# Predicted effects of mutations in a nanobody against a histidine kinase

The target was a histidine kinase from Oceanospirillaceae, a member of a family of bacterial signalling proteins; the chain shown may be one domain of it. The binder was a nanobody of 126 residues. All structures and binding effects described here were computed, and nothing was measured.

Target sequence: MSQLAAHFDQEALSMLQEVMDDEFPELVDVYLRDSDQRLPLLHQAIAAESADDIRELAHSFKGASSNVSAHVLAELCFGLEKAGRDNELANVQEQLSDIEREYHQVKSLLQGMING

Starting nanobody sequence: QVQLVESGGGSVQAGGSLRLSCAASGNTSSISVFGWFRQAPGKEREGVAALYVFLNIGYYADSVKGRFTVSLDNAKNTVYLQMNSLKPEDTALYYCAAAVRISSGSALRAESYDYWGQGTQVTVSA

Structure prediction before any mutation:
């Protein structure tokens, strides 16, 4: 089983790469830069117990992750978005830790695709 | 051919908010990035924010991060710049711009943009 299949919708990712062609590396760069900056903001929102900020940051992270076919990461972001929406903050630090672990895999794989 | 029309400029006191709109028309499906630029009197035009359309992600100049938010309404082909916590230093003529293709790392560079609006004035009083 390929590493990509564990983290991405492979058919959607292949189609995205084909459609974007020589623009795919810039798409990946934009996504990774935004995601790297979003994680500290999520930590801050959790520390502040700001359900609205958690919801908004997770919602946009979910959308961007879906658009790069990272469906596993998108599902985790949806869980955090829901926690913020429902003001159920007891487990959001653990949820963010899960998101960070999955993001590191997504980042490594995307970087491998644009460097290889 | 893409046409861009800005609106929503005006005068506001420091600490206030304004929302700029940029209505896009013509062959807008080819646009990959929208940008907001500003030019204060006696200064060069500078990039403020950019929106990468496919990812729906905003990029921001350091001077506006946390205060400005760019967004897109696809149904209306309209890009917005929400400006909060405005400072007198934000006083400028604000331009909307659009690009078919952006070179790596160039979303806040005016040279990357193919189409430009006529601008809308924002004035922030102390």
């Amino acid at each position: 089983m390929s590493q990509l299949a564990a983290h991405f919708d492979q058919e959607a990712l292949s189609m995205l790469q084909e459609v974007m062609d020589d623009e795919f590396p810039e798409l990946v760069d934009v996504y990774l830069r935004d995601s790297d900056q979003r994680l500290p903001l999520l930590h801050q929102a959790i520390a502040a117990e700001s359900a609205d900020d958690i919801r908004e940051l997770a919602h946009s992270f979910k959308g961007a992750s879906s658009n790069v076919s990272a469906h596993v990461l998108a599902e985790l972001c949806f869980g955090l978005e829901k926690a913020g929406r429902d003001n159920e903050l007891a487990n959001v630090q653990e949820q963010l830790s899960d998101i960070e672990r999955e993001y590191h895999q997504v980042k490594s794989l995307l970087q491998g695709m644009i460097n290889g | 051919q893409v046409q861009l029309v800005e609106s929503g400029g005006g005068s506001v006191q420091a600490g206030g908010s304004l929302r700029l709109s940029c209505a896009a028309s013509g062959n807008t499906s080819s646009i990959s990035v929208f940008g907001w630029f500003r030019q204060a009197p006696g200064k060069e035009r500078e990039g403020v924010a950019a929106l990468y359309v496919f990812l729906n992600i905003g990029y921001y100049a350091d001077s506006v991060k946390g205060r400005f938010t760019v967004s897109l309404d696809n149904a209306k082909n309209t890009v917005y710049l929400q400006m909060n916590s405005l400072k007198p230093e934000d006083t400028a003529l604000y331009y909307c711009a659009a690009a078919v293709r952006i070179s790596s790392g160039s979303a806040l560079r005016a040279e990357s943009y193919d189409y430009w609006g006529q601008g809308t004035q924002v004035t922030v009083s102390a």

Residues are numbered sequentially along each chain, so nanobody positions may differ from standard antibody schemes.

The site lay mostly on target helices. Leu16, Met20, Leu27, Val30, Ala64 and Val68 gave it a greasy centre, with Tyr31 and Asn67 alongside. Around this ran a strongly acidic stretch, Asp22, Glu23, Glu26, Asp29 and Asp34, interrupted by the basic Arg33.

In the starting model, CDR2 of the nanobody covered the greasy part. Tyr52 lay on Leu27 and Val30, Phe54 on Leu16, Leu27 and Asn67, Leu55 on Leu27, Val30 and Tyr31, and Ile57 on Val30, Asp34 and Ala64. The backbone of Phe54 also hydrogen-bonded to Asn67, and Tyr59 bonded to Arg33. From CDR3, Arg101 formed salt bridges with Asp22 and Glu23. This design was the first template.

## 1. L55F

The first variant replaced Leu55, in the middle of CDR2, with phenylalanine. It was predicted to bind more weakly than the template, which was kept. Leu55 had rested on target residues Leu27, Val30 and Tyr31, whereas the model could not place Phe55 reliably. The bulkier aromatic ring may have been too large for the space leucine filled.

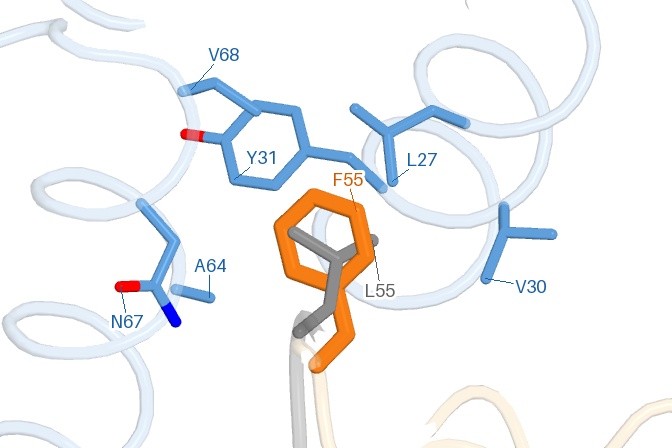
Close-up of L55F, with the old side chain in gray, the new one in orange and target residues including Leu27, Val30 and Tyr31 in blue. Dashes in these pictures mark polar contacts in a single prediction; the text follows the consensus of the predictions, so the two can differ.

## 2. F54L + I102V

This variant joined a CDR2 mutation, F54L, to a CDR3 mutation, I102V. Computed binding was about the same, and the template stayed in place. Leu54 lost the contact with target Leu16 but still touched Leu27 and Asn67, and its backbone kept the hydrogen bond to Asn67. At position 102, isoleucine had only grazed Glu26, while the backbone of Val102 hydrogen-bonded to Glu23. Both mutations swapped one greasy side chain for a smaller one, which may be why so little changed overall.

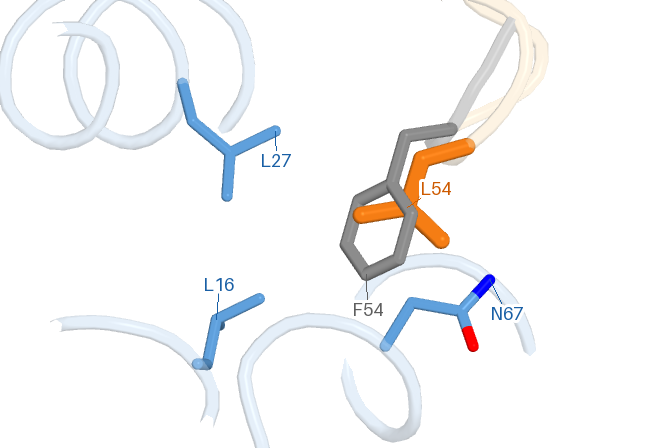
Close-up of F54L, with target residues Leu16, Leu27 and Asn67.

## 3. S32K

In CDR1, Ser32 was replaced with lysine. Predicted binding was far tighter, and the variant became the new template. Ser32 had made no steady contact with the target; Lys32 lay against Glu23 and formed a salt bridge with it. Arg101 gave up its own salt bridge to Glu23 but kept the one to Asp22. Tyr52 gained a hydrogen bond to Arg33, and Ile102 now touched Leu27. The likeliest reason for the gain is charge: a basic side chain had been brought to an acidic patch.

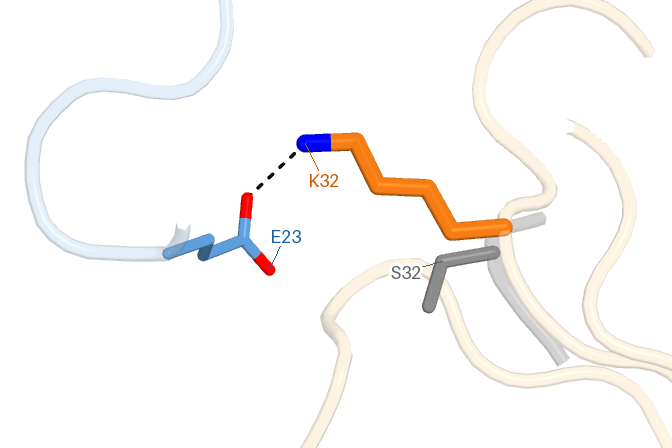
Close-up of S32K, with target residue Glu23.

## 4. L55Y + I57V

Two CDR2 positions changed together here, Leu55 to tyrosine and Ile57 to valine. The modelled interface deteriorated badly, and the template was retained. Leu55 had covered Leu27, Val30 and Tyr31, and Ile57 had covered Val30, Asp34 and Ala64; neither replacement was placed with confidence. Tyrosine is larger and more polar than leucine, and valine is smaller than isoleucine, so either change could have disturbed the greasy contact. The pair does not show which mattered more.

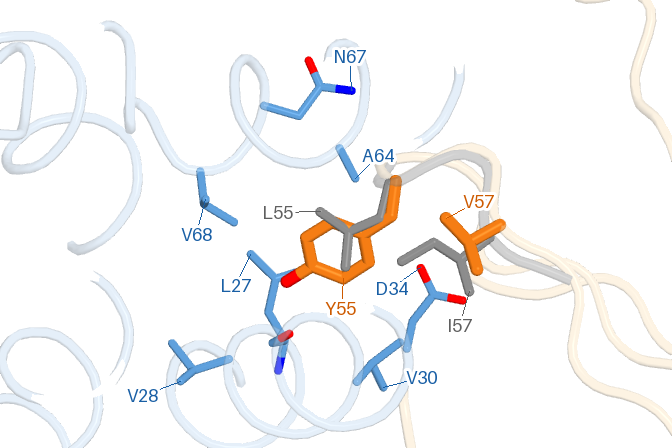
Close-up of L55Y + I57V laid onto the earlier design's pose, with target residues including Leu27, Val30, Asp34 and Ala64.

## 5. L55V + S104Q

Leu55 was shortened to valine while Ser104, in CDR3, became glutamine. The combination was predicted to impair binding, so the template did not change. Val55 reached only Leu27, losing Val30 and Tyr31. Gln104 settled against Glu26, which Ser104 had only grazed, and Ile57 picked up Tyr31. Elsewhere, Tyr52 lost its hydrogen bond to Arg33 and Phe54 its contact with Asn67. Valine's smaller side chain probably covered less of the greasy surface, though the share owed to S104Q is unknown.

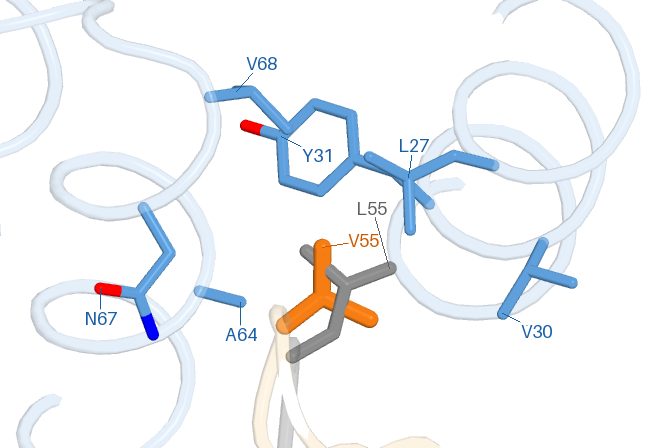
Close-up of L55V, with target residues including Leu27, Val30 and Tyr31.

## 6. R101D + S104P

Both mutations fell in CDR3: Arg101 became aspartate and Ser104 became proline. Computed binding went down sharply, and the template was kept. Arg101 had held a salt bridge to Asp22 and lain against Glu23, while Ser104 had made only slight contact with Glu26. No dependable position emerged for either new residue. Aspartate would put a negative charge where the target is already negative, a plausible cause of repulsion, but the proline may have contributed too.

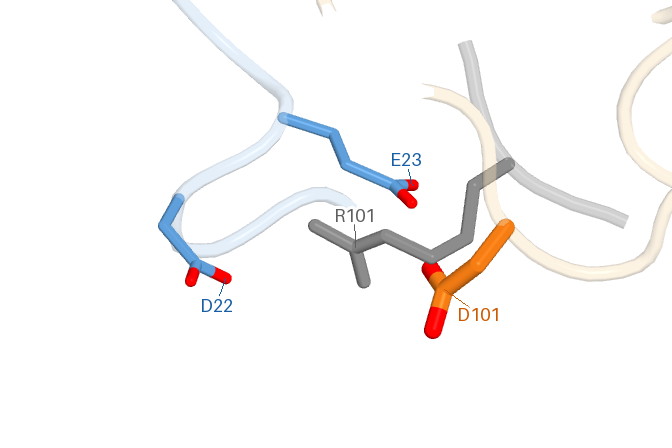
Close-up of R101D, with target residues Asp22 and Glu23.

## 7. Y52M + L55I

Here CDR2 received methionine in place of Tyr52 and isoleucine in place of Leu55. The variant was predicted to bind much more weakly, and the template stood. Tyr52 had rested on Val30 and hydrogen-bonded to Arg33, and Leu55 had covered Leu27, Val30 and Tyr31. The model was not sure of either replacement. Methionine is greasy but lacks tyrosine's hydroxyl, so the bond to Arg33 could not be kept in the same form. How much L55I added cannot be separated.

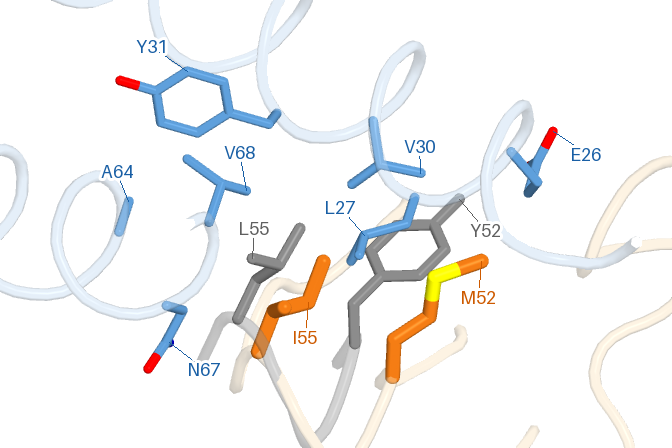
Close-up of Y52M + L55I, with target residues including Leu27, Val30 and Tyr31.

## 8. F54L + G105R

F54L returned, this time with Gly105 in CDR3 changed to arginine. The modelled interface improved, and this variant became the template. Leu54 kept its contact with Leu27 and its backbone hydrogen bond to Asn67, but no longer touched Leu16 or lay against Asn67. Leu55 took up the contact with Asn67 instead. Arg105 made only slight contact with Glu26, while the backbone of neighbouring Ser104 gained hydrogen bonds to Glu26 and Arg33. Arginine's positive charge may have suited the acidic surroundings, but the two mutations were not tested apart.

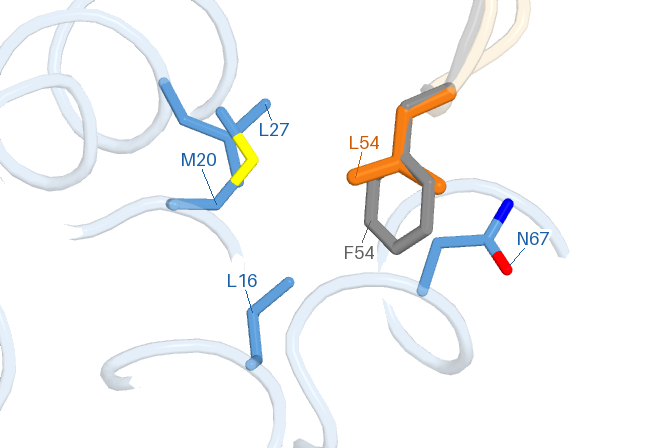
Close-up of F54L, with target residues Leu16, Met20, Leu27 and Asn67.

## 9. S106G

Ser106, further along CDR3, was replaced with glycine. Binding was predicted to be weaker, and the template was not replaced. Neither residue steadily touched the target, so any effect must have been indirect. Tyr52 lost its hydrogen bond to Arg33, Tyr59 its contact with the same residue, and the backbone of Ser104 its bond to Glu26. Glycine's greater flexibility may have loosened the loop, although the contacts alone do not establish this.

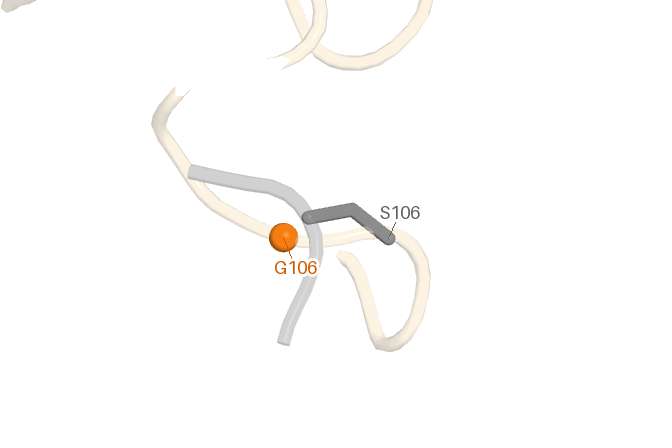
Close-up of S106G, with no target residue close enough to be drawn.

## 10. S103N

The mutation of Ser103 to asparagine, also in CDR3, left predicted binding about level with the template, which was retained. Both side chains only grazed Glu26. Around them, Ser104 gained a hydrogen bond to Asp29 and Arg105 a salt bridge to the same residue, but Arg105 also came close to the like-charged Arg33. That repulsion may have offset the new attraction.

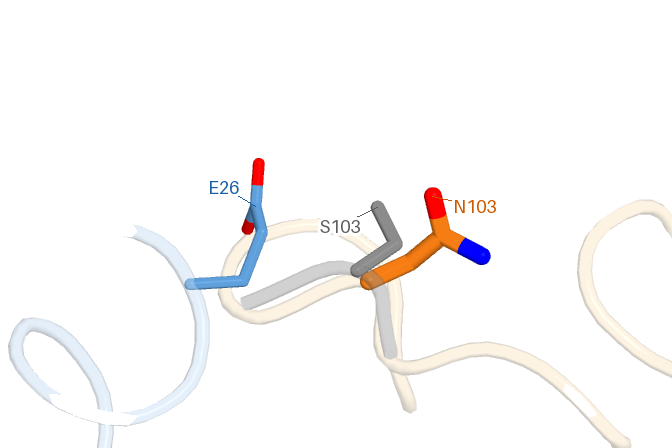
Close-up of S103N, with target residue Glu26.

## 11. Y52E

Tyr52 was changed to glutamate, on its own. This was predicted to impair binding severely, and the template remained. Tyr52 had paired contact with Val30 and a hydrogen bond to Arg33; Glu52 had no reliable placement. A negative charge might have been expected to attract Arg33, yet it is a poor substitute for an aromatic ring against a greasy residue such as Val30, which may explain the loss.

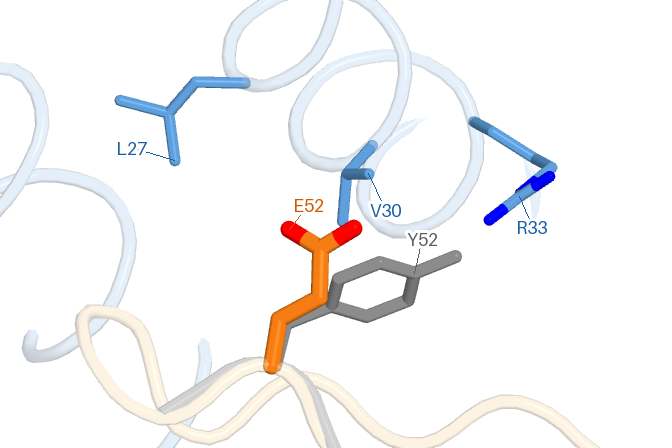
Close-up of Y52E laid onto the earlier design's pose, with target residues Leu27, Val30 and Arg33.

## 12. S104G

With Ser104 cut back to glycine, computed binding went down, and the template was kept. Ser104 had been well engaged: its backbone hydrogen-bonded to Glu26 and Arg33, it made a further hydrogen bond to Glu26, and it lay against Asp29. Gly104 only brushed Glu26. Contacts of Tyr52 and Tyr59 with Arg33, and of Leu55 with Asn67, also disappeared. Glycine has no hydroxyl to offer, a likely part of the loss.

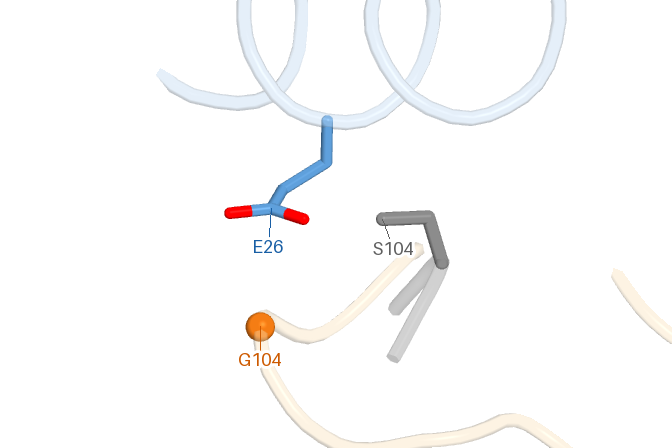
Close-up of S104G, with the old binder laid onto the new pose and target residue Glu26.

## 13. L55D

Leu55 was next replaced with aspartate, again as a single mutation. The variant was predicted to bind far more weakly and was not carried forward. In the template, Leu55 touched Leu27, Val30, Tyr31 and Asn67; Asp55 could not be positioned with confidence. A charged side chain is poorly suited to a largely greasy surface, which probably accounts for the drop.

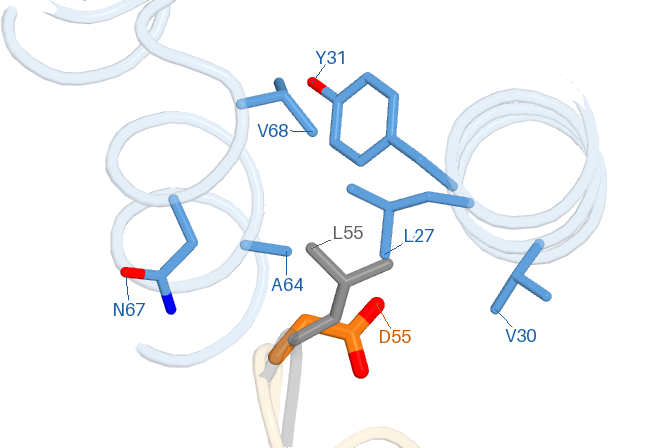
Close-up of L55D laid onto the earlier design's pose, with target residues including Leu27, Val30, Tyr31 and Asn67.

## 14. S103T

Ser103 was mutated to threonine, and the modelled interface deteriorated; the template was unchanged. Like serine, Thr103 only skimmed Glu26. The differences lay in CDR2, where Tyr52 and Tyr59 lost contacts with Arg33 and Leu55 lost Asn67. Contacts at position 103 do not explain the result, and added size alone is not a sufficient reason, since the larger asparagine had been tolerated.

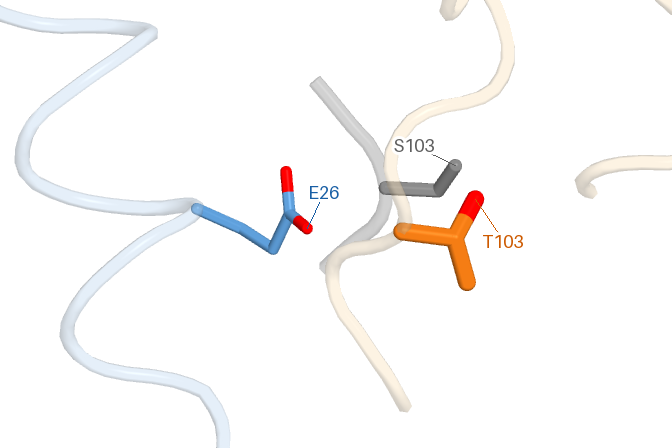
Close-up of S103T, with target residue Glu26.

## 15. K32S + L55F

This variant returned position 32 to serine and again placed phenylalanine at position 55. Predicted binding was far weaker, and the template was kept. Lys32 had formed a salt bridge with Glu23, and Leu55 had covered Leu27, Val30, Tyr31 and Asn67. Neither Ser32 nor Phe55 was confidently placed. Serine carries no charge to pair with Glu23, which fits the loss, though the share due to each mutation was not resolved.

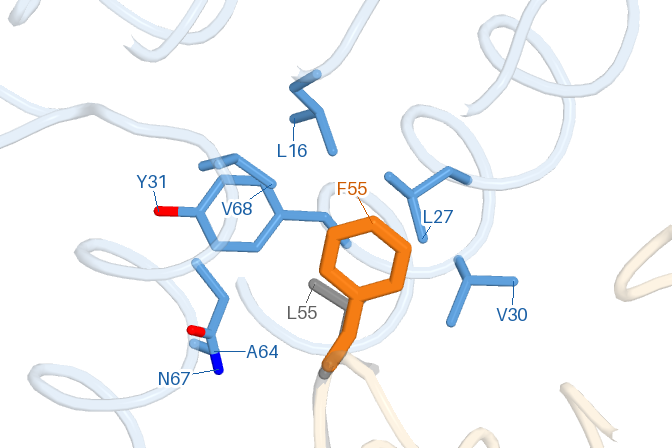
Close-up of L55F laid onto the earlier design's pose, with target residues including Leu16, Leu27, Val30 and Tyr31.

## Final design

The best design overall was the template set by F54L + G105R, which also carried S32K. It was predicted to bind far more tightly than the starting nanobody, with a confidently modelled interface.

Final nanobody sequence: QVQLVESGGGSVQAGGSLRLSCAASGNTSSIKVFGWFRQAPGKEREGVAALYVLLNIGYYADSVKGRFTVSLDNAKNTVYLQMNSLKPEDTALYYCAAAVRISSRSALRAESYDYWGQGTQVTVSA

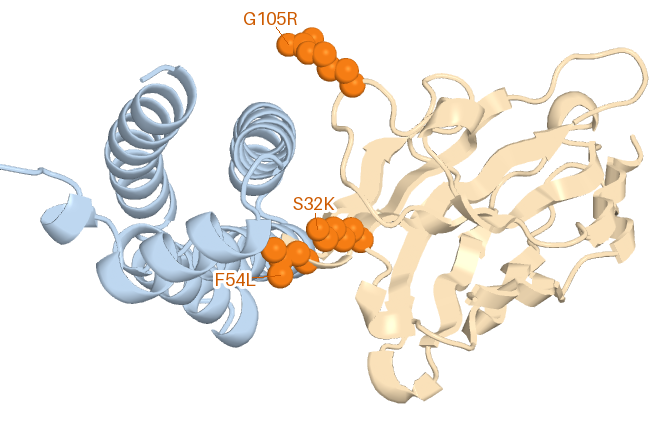
The whole final complex, with the target in pale blue, the binder in pale orange and the side chains that differ from the start as orange spheres.

## What this target wants from a binder

The predictions favor a greasy CDR2 flanked by basic residues. Position 55 carried much of the interface and favored leucine: phenylalanine and aspartate each did worse alone, and tyrosine, valine and isoleucine did worse in combinations. Position 52 favored tyrosine, which can both cover Val30 and bond to Arg33; glutamate alone was strongly disfavored. Position 54 appeared to accept either phenylalanine or leucine. Ile57 looked useful beside Val30 and Ala64, but its replacement was tested only alongside L55Y.

Facing the acidic patch, lysine at position 32 had the clearest support of any change. Arginine at 101 also suited Asp22 and Glu23, and aspartate there is best avoided, with the caution that it was tried only with S104P. Arginine at 105 was favorable together with F54L, but its own worth is unproven.

In the rest of CDR3, the predictions favor keeping serine at 104, where it bonded to Glu26, and at 106, where glycine weakened binding without any direct contact being lost. Position 103 tolerated asparagine but not threonine, for reasons the contacts leave open. Above all, they advise against negative charge in the places where it was tried, and against disturbing the leucine at the centre of CDR2.